# Fitting a helical minibinder to an inorganic pyrophosphatase

A helix that mixes leucines and isoleucines with glutamates poses an awkward chemical problem. A partner has to cover the greasy side chains without cutting the charged ones off from water or another polar group. This site on an inorganic pyrophosphatase from Bacillota offered such a surface, with loops at either end.

Target sequence: MNRPGEPLVVEATIEIPRGSSNKYEYDRHTGDFRLDRVLYSPIHYPTDYGFIPHTLTEDGDELDIMVMISKSTFPGCRVQARVLGALEMTDEKGKDIKILAAAVRDPRMDRYSDIGDVGRHTLKEIEYFFNIYKDLEEKKTIVNGWRDRAFAESAVLESRLQPAIHEAVDLSPQPEDIHELPH

Starting binder sequence: RKKKLKKAIETIDPAEDLFKAYKKYYKLYKKNKGNKEYKSYYESLKYFLSLSFKRRYKAFKKIIKKDPKSKKAKKGFKKIKKLYKEFKKFIKQ

The predicted pose of the binder on its target:
């Protein structure tokens, strides 16, 4: 558990580099990155974007993360990122949380420790992107607003506990286990 | 199957640590009600723990049903029930 005033650092797996209109996705069955689609609008991802490995949210996917970094990376890049806050939104699957973080190994990002340190226009650009990025796909999204570092860190820490629970619940009976009869 | 159960049981201590952190930030907030950071940690941990304890209780109940002879699973479930009961009492204060 992180101490008060000491931001949580996570390792992100980047799927989509900042500036890309190609929505790359990690395919867990093959271990490859695949093009899910090219965005339908003339827009691009405003940050590096991916997921935090070994997490699970209610929609069945890993927790999403946006990484502020001076130079875009590439699909599959592992980036150490300091948690700053979170974007809350609603999409066709329900409520969604996207972590905003800053790359630890980029000294130009050292000034960021909480959502309040991020420029207002930068936050508005991210909001705008997620409000409209599925409009031409005929899917609605609504950005609900930004939450601070404590909220984002709490979301990360809780989501890290879920994969092991989920896997244990979804076990199918083994043939040996079927031999046990009710009393 | 047993490997997945062991990993699930191993999450109990980190879950208890999150509950301890919640209680710690609650005490820090009560001592300094002007501290926005302590308030935010207290409220955020309360929110996520409220969602998580109910899910964890249900999950362990299912795990016990699938492996009723496991002493480790029963012990883990007992600990989760105690933590969840303590959490519910604490948030009502």
């Amino acid at each position: 558990m992180n101490r008060p005033g000491e931001p949580l650092v996570v390792e992100a797996t980047i799927e989509i580099p900042r500036g890309s209109s190609n929505k790359y996705e990690y395919d867990r069955h093959t271990g490859d990155f695949r093009l899910d689609r090219v965005l339908y609008s003339p827009i691009h991802y405003p940050t590096d974007y991916g997921f935090i490995p070994h997490t699970l949210t209610e929609d069945g996917d890993e927790l999403d993360i946006m990484v502020m970094i001076s130079k875009s990376t590439f699909p599959g890049c592992r980036v150490q990122a300091r948690v700053l806050g979170a974007l809350e939104m609603t999409d066709e699957k329900g409520k969604d949380i996207k972590i905003l973080a800053a790359a630890v190994r980029d000294p130009r990002m050292d000034r960021y420790s909480d959502i309040g340190d991020v420029g207002r226009h930068t936050l508005k650009e991210i909001e705008y992107f997620f409000n409209i990025y599925k409009d031409l796909e005929e899917k609605k999204t609504i950005v609900n607003g930004w939450r601070d570092r404590a909220f984002a860190e709490s979301a990360v820490l809780e989501s890290r506990l879920q994969p092991a629970i989920h896997e244990a619940v979804d076990l199918s009976p083994q043939p040996e286990d079927i031999h046990e009869l009710p009393h | 199957r047993k490997k997945k159960l062991k990993k699930a049981i191993e999450t109990i201590d980190p879950a208890e640590d999150l509950f301890k952190a919640y209680k710690k930030y609650y005490k820090l907030y009560k001592k300094n009600k002007g501290n926005k950071e302590y308030k935010s940690y207290y409220e955020s941990l309360k929110y996520f723990l409220s969602l998580s304890f109910k899910r964890r209780y249900k999950a362990f109940k299912k795990i016990i049903k699938k492996d009723p002879k496991s002493k480790k699973a029963k012990k883990g479930f007992k600990k989760i029930k105690k933590l969840y009961k303590e959490f519910k009492k604490f948030i009502k204060q």

The 93-residue binder met the site mainly through its first two helices. Each round placed several mutations in the best binder so far, called the template, and compared the two. However believable they seem, all the structures and binding effects described here were computed, not measured.

## Round 1: Thr11Ile, Ala15Ser and Arg56Lys

Predicted affinity was essentially unchanged, and the template stayed. In the binder's first helix, Ile11 only grazed the target's Leu56 and Leu161, while Ser15 lost alanine's faint contact with Leu161. In the second, Lys56 gave up arginine's contact with target Ile165. The binder settled differently and picked up other contacts, which may have offset the losses.

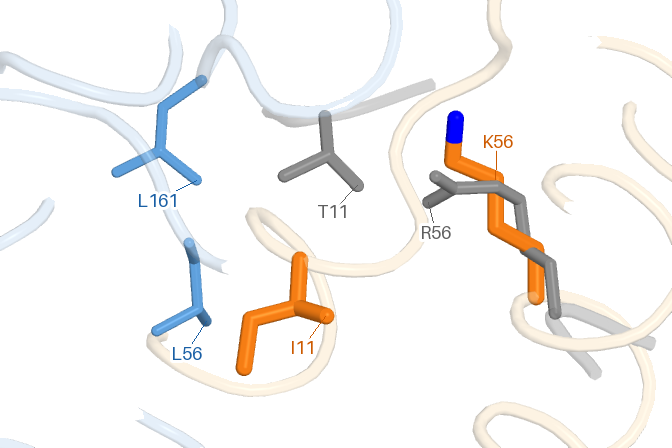
Thr11Ile and Arg56Lys near target Leu56 and Leu161, with the old binder laid onto the new pose; old side chains are gray, new ones orange and target residues blue. Throughout, dashed lines are the polar contacts of just the one model drawn; the discussion ignores those that don't recur across predictions.

## Round 2: Pro14Ala and Tyr41Lys

This pair decreased predicted affinity and was dropped. Ala14, like proline, lay against target Leu161. In the second helix, Tyr41 had covered the target's Ala150 and Glu153 and hydrogen-bonded to the glutamate, but Lys41 retained only Ala150. Opposite charge alone did not secure a salt bridge, and losing the tyrosine's ring and hydroxyl was the likelier cost.

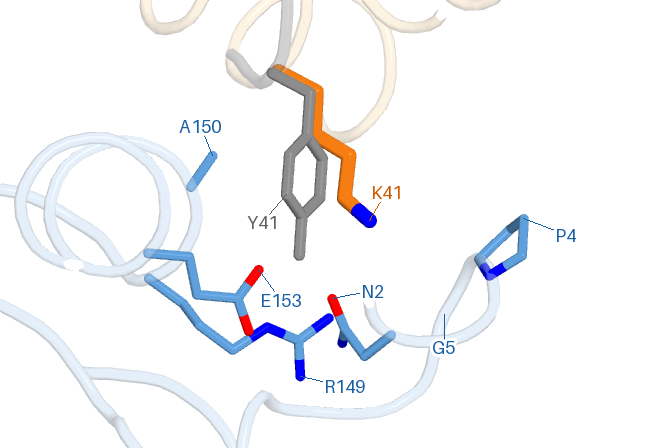
Tyr41Lys beside target Arg149, Ala150 and Glu153.

## Round 3: Lys24Leu and Phe48Leu

A large decrease in predicted affinity ruled this variant out. Phe48, in the second helix, had spanned the target's Ile97, Phe151, Ser154, Ala155 and Glu158. Leucine no longer reached Ile97 or Glu158, and the binder moved. Leu24 lost only a marginal contact with target Pro4, so the removal of the broad aromatic ring probably mattered more.

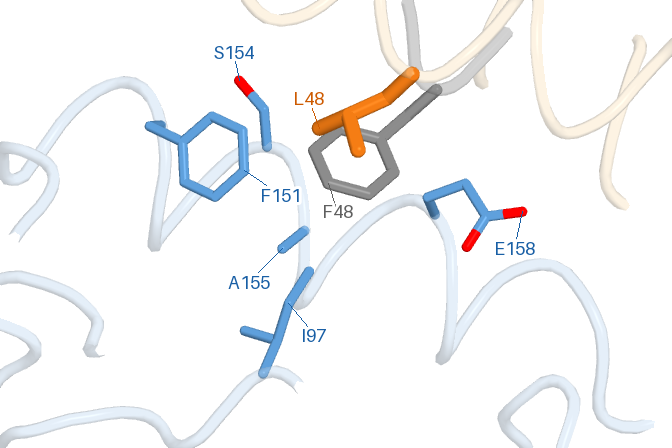
Phe48Leu among target Ile97, Phe151, Ser154, Ala155 and Glu158.

## Round 4: Arg1Met, Leu18Lys and Pro68Leu

Predicted affinity decreased sharply, and the template was kept. The variant could not be placed reliably on the target, so its contacts were unknown. Previously, Arg1 had rested on target Leu171, Leu18 on target Leu157, and the binder's loop residue Pro68 had lacked a stable partner. Putting a charge into the leucine pairing was one plausible cause.

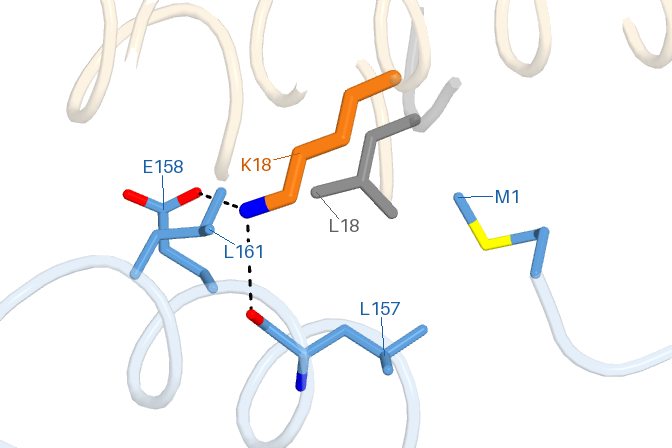
Leu18Lys near target Leu157, Glu158 and Leu161.

## Round 5: Ser44Arg and Phe60Tyr

These mutations were discarded after a steep decrease in predicted affinity. No trustworthy complex emerged. Ser44 had sat against target Phe151 and hydrogen-bonded to its backbone, a close approach that may have left no room for arginine. Phe60 had touched target Ile165, where an added hydroxyl could also have been unwelcome.

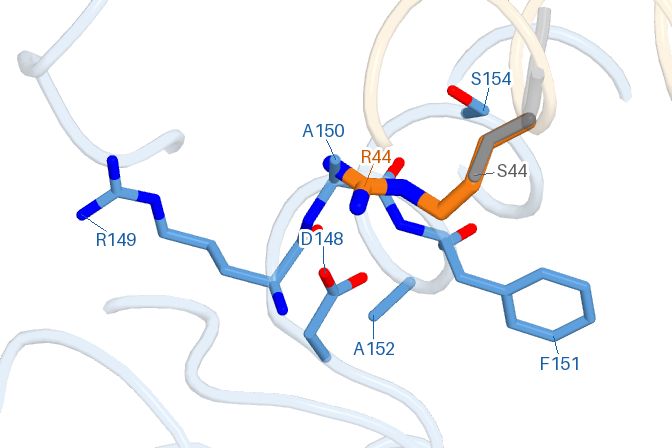
Ser44Arg near target Asp148, Phe151 and Ser154, with the variant laid onto the earlier design's pose.

## Round 6: Ala8Leu and Lys66Gln

Predicted affinity decreased, leaving the template in place. Leu8 kept alanine's contact with target Ile165 and added Ala168. At the far end of the second helix, Lys66 had donated hydrogen bonds to the backbone of target Val169 and Leu171, whereas Gln66 merely leaned on Leu171. A shorter, neutral side chain may have served those carbonyls less well, and new polar contacts elsewhere did not rescue the variant.

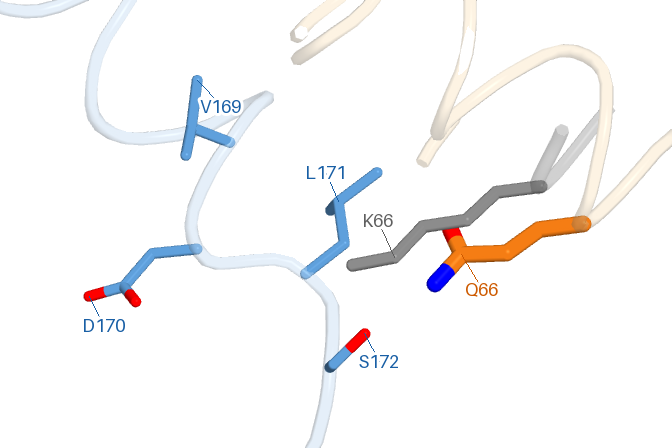
Lys66Gln beside target Val169, Asp170, Leu171 and Ser172.

## Round 7: Arg1Glu, Tyr41His and Lys62Arg

The combination decreased predicted affinity and was not retained. Arg62 still touched target Val169 and gained a hydrogen bond to the backbone of Asp170 and a salt bridge with Asp177. However, Glu1 let go of target Leu171, His41 lost the tyrosine's hold on target Glu153, and the binder was repositioned. Histidine, though aromatic, was perhaps too short to replace tyrosine.

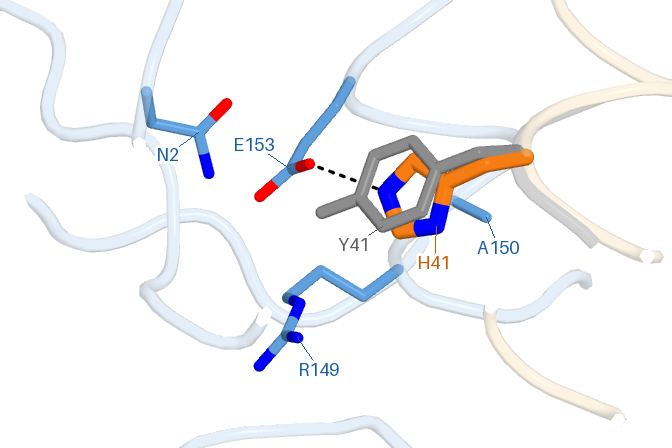
Tyr41His near target Arg149, Ala150 and Glu153.

## Round 8: Lys7Arg and Thr11Ser

Predicted affinity increased, and this variant became the template. Both mutations lay in the first helix. Arg7 brushed the target's Glu167 as well as the Ala164 that lysine had skimmed. Ser11, like threonine, made only faint contact with target Leu161, Ala164 and Ile165. An arginine near a glutamate was chemically reasonable, but these small differences did not explain the gain.

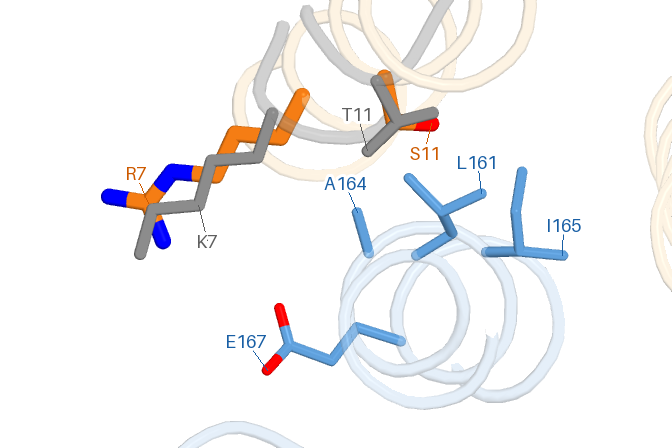
Lys7Arg and Thr11Ser facing target Leu161, Ala164, Ile165 and Glu167.

## Round 9: Tyr41Leu, Ser44Val and Leu45Thr

The result was a large decrease in predicted affinity, so the template stood. No dependable binding arrangement was found. In the template, Tyr41 and Leu45 both touched target Met1, and Ser44 lay against target Phe151. The mutations removed the hydroxyl that bonded to target Glu153 and introduced beta-branched residues, which tend to suit helices poorly. Either effect could have contributed.

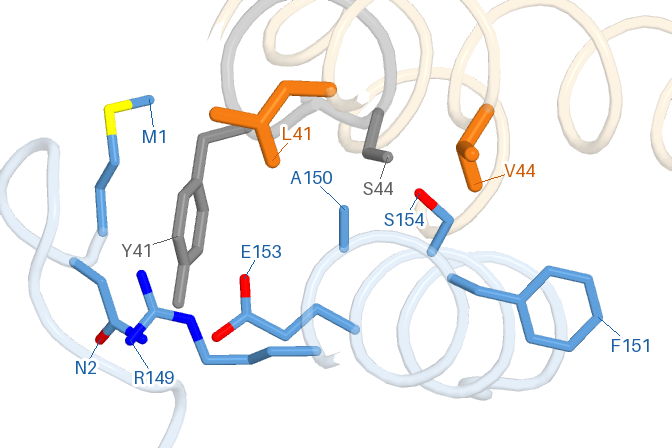
Tyr41Leu and Ser44Val near target Met1, Ala150, Phe151 and Glu153.

## Round 10: Ser52Gly and Arg56His

Together these increased predicted affinity, and both were carried forward. Gly52 only skimmed the target's Glu158, which serine had pressed against, and Gln162. His56 traded arginine's hydrogen bond to the backbone of target Leu161 for close contact with that residue, while keeping Ile165. Binder Arg55 also came to rest on target Gln162. A compact ring may have suited the hydrophobic patch, although its effect could not be separated from the glycine's.

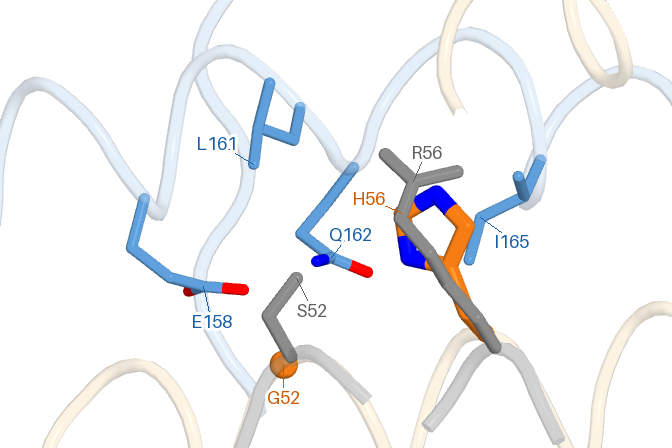
Ser52Gly and Arg56His opposite target Glu158, Leu161, Gln162 and Ile165.

## Round 11: Leu5Met, Phe48Val and Ala59Met

Predicted affinity decreased greatly, and the variant was set aside. Its position on the target was too uncertain to interpret. Leu5 had only grazed target Ala168, while Ala59 had fitted against target Ile165, where methionine might have been crowded. Valine, smaller even than the leucine of round 3, probably could not cover the patch that Phe48 had occupied.

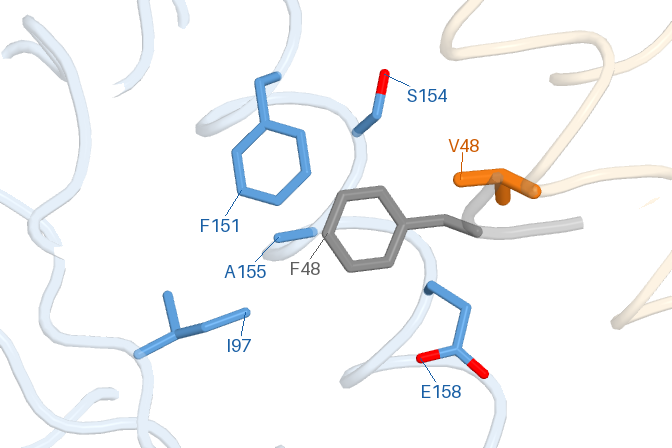
Phe48Val among target Ile97, Phe151, Ser154, Ala155 and Glu158.

## Round 12: Tyr41Lys and Lys66Ile

The template survived, as this pair caused a severe decrease in predicted affinity. There was no credible model of the complex. Tyr41 had bonded to target Glu153, and Lys66 had bonded to the backbone of target Val169 while touching Ser172. Isoleucine's side chain cannot donate a hydrogen bond, so the binder may have lost polar anchors at both ends of its second helix.

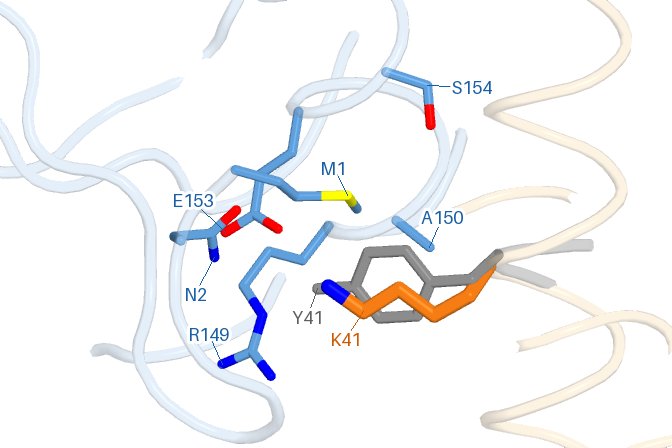
Tyr41Lys near target Met1, Ala150 and Glu153, with the variant laid onto the earlier design's pose.

## Round 13: Lys4Ala, Ala15Leu and Lys66Arg

An increase in predicted affinity made this the new template. Ala4 stayed against target Glu167 and exchanged Leu171 for Ala168. Leu15 turned alanine's glancing contact with target Leu161 into a firm one. Arg66 kept the bond to the backbone of target Val169, added one to Ser172 and reached Pro173. Fuller hydrophobic coverage and arginine's extra hydrogen-bond donors were both plausible contributors.

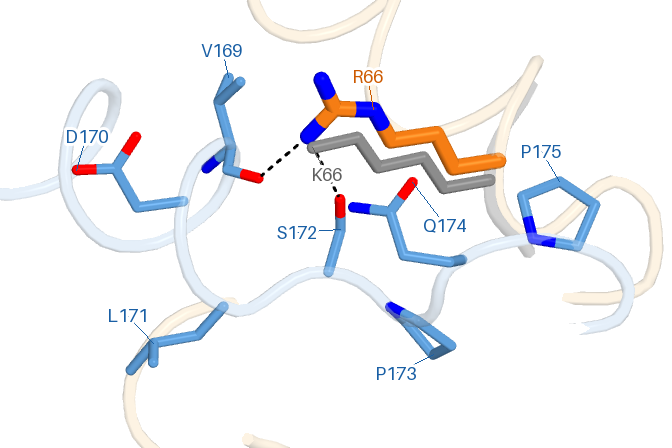
Lys66Arg beside target Val169, Ser172 and Pro173.

## Round 14: Leu45Val, Ile63Thr and Arg66Ala

Predicted affinity decreased by a wide margin, and none of these was kept. Val45, like leucine, was only loosely engaged with the target. Thr63 scarcely touched target Ala168, whereas isoleucine had covered both it and Val169. Ala66 lost all of arginine's contacts, and binder Lys62 also came away from target Val169. This end of the interface seemed to depend on both nonpolar bulk and a long donor.

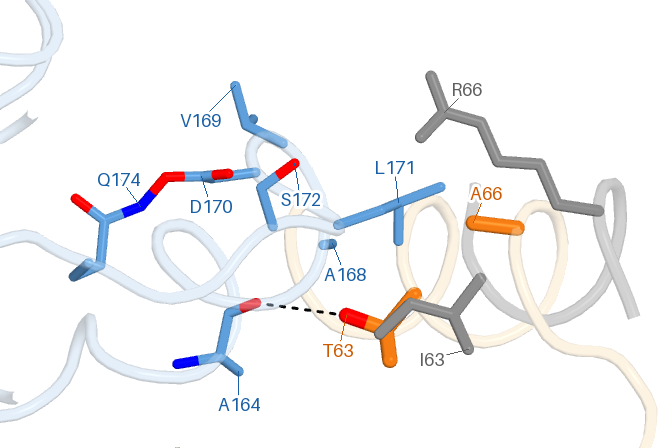
Ile63Thr and Arg66Ala near target Ala168, Val169 and Ser172.

## Round 15: Leu18Ile and Leu45His

This pair was rejected because predicted affinity decreased. Ile18 preserved leucine's contact with target Leu157. His45 lay against target Ser154 and hydrogen-bonded to it, where leucine had only brushed Ser154 and Met1. The contacts did not account for the decrease, and a new hydrogen bond was evidently no guarantee of improvement.

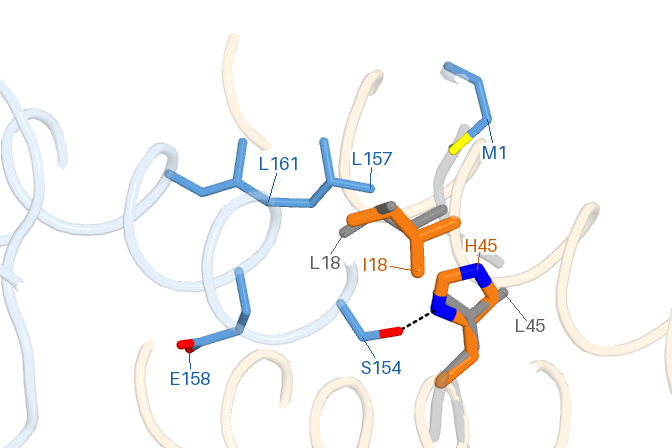
Leu18Ile and Leu45His near target Met1, Ser154 and Leu157.

## Round 16: Lys2Glu and Ile64Val

Predicted affinity held about level, and the template was unchanged. Neither position, one in each of the first two helices, engaged the target consistently before or after mutation. That probably explained why even a charge reversal was tolerated.

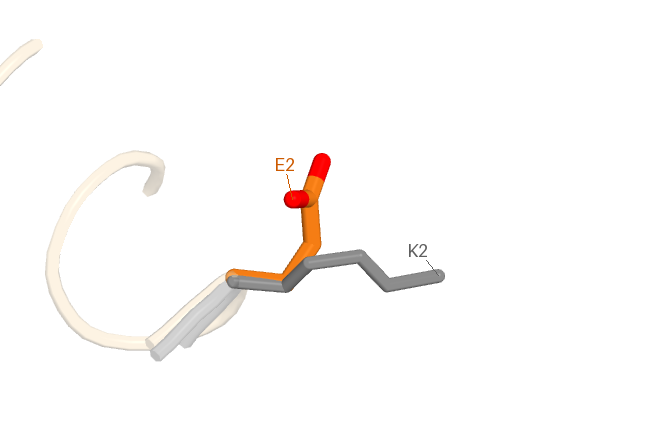
Lys2Glu, with no target residue close enough to be drawn.

## The final design

The best design came from round 13 and carried Lys4Ala, Lys7Arg, Thr11Ser, Ala15Leu, Ser52Gly, Arg56His and Lys66Arg. Its predicted affinity was far higher than that of the starting binder, and its interface was modelled with confidence.

Final binder sequence: RKKALKRAIESIDPLEDLFKAYKKYYKLYKKNKGNKEYKSYYESLKYFLSLGFKRHYKAFKKIIKRDPKSKKAKKGFKKIKKLYKEFKKFIKQ

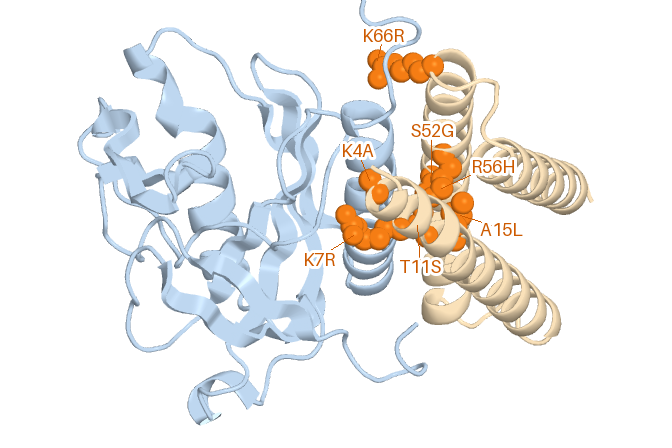
The whole final complex, with the target pale blue, the binder pale orange and side chains that differ from the start shown as orange spheres.

## What this target wants from a binder

Because mutations always came in groups, preferences at single positions remain inferences. The predictions favored aromatic anchors in the binder's second helix: Phe48 across the patch around target Ile97 and Phe151, and Tyr41 bonded to target Glu153. Between them, they favored a small Ser44 against target Phe151.

Along the target helix, the favored designs covered Leu157 with binder Leu18, Leu161 with Leu15 and His56, Ile165 with His56 and the small Ala8 and Ala59, and Ala168 and Val169 with Ile63. Position 66 did best with a long, positively charged donor for the backbone of target Val169, and arginine also reached Ser172. Salt bridges completed the final model, joining binder Arg7, Glu37 and Arg55 to target Glu167, Arg149 and Glu158, respectively.

The predictions argued against replacing either aromatic anchor, enlarging Ser44, putting a charge at position 18, or shortening the side chains at 63 and 66. Every variant that replaced Leu45 also had lower predicted affinity, despite that residue's modest contacts.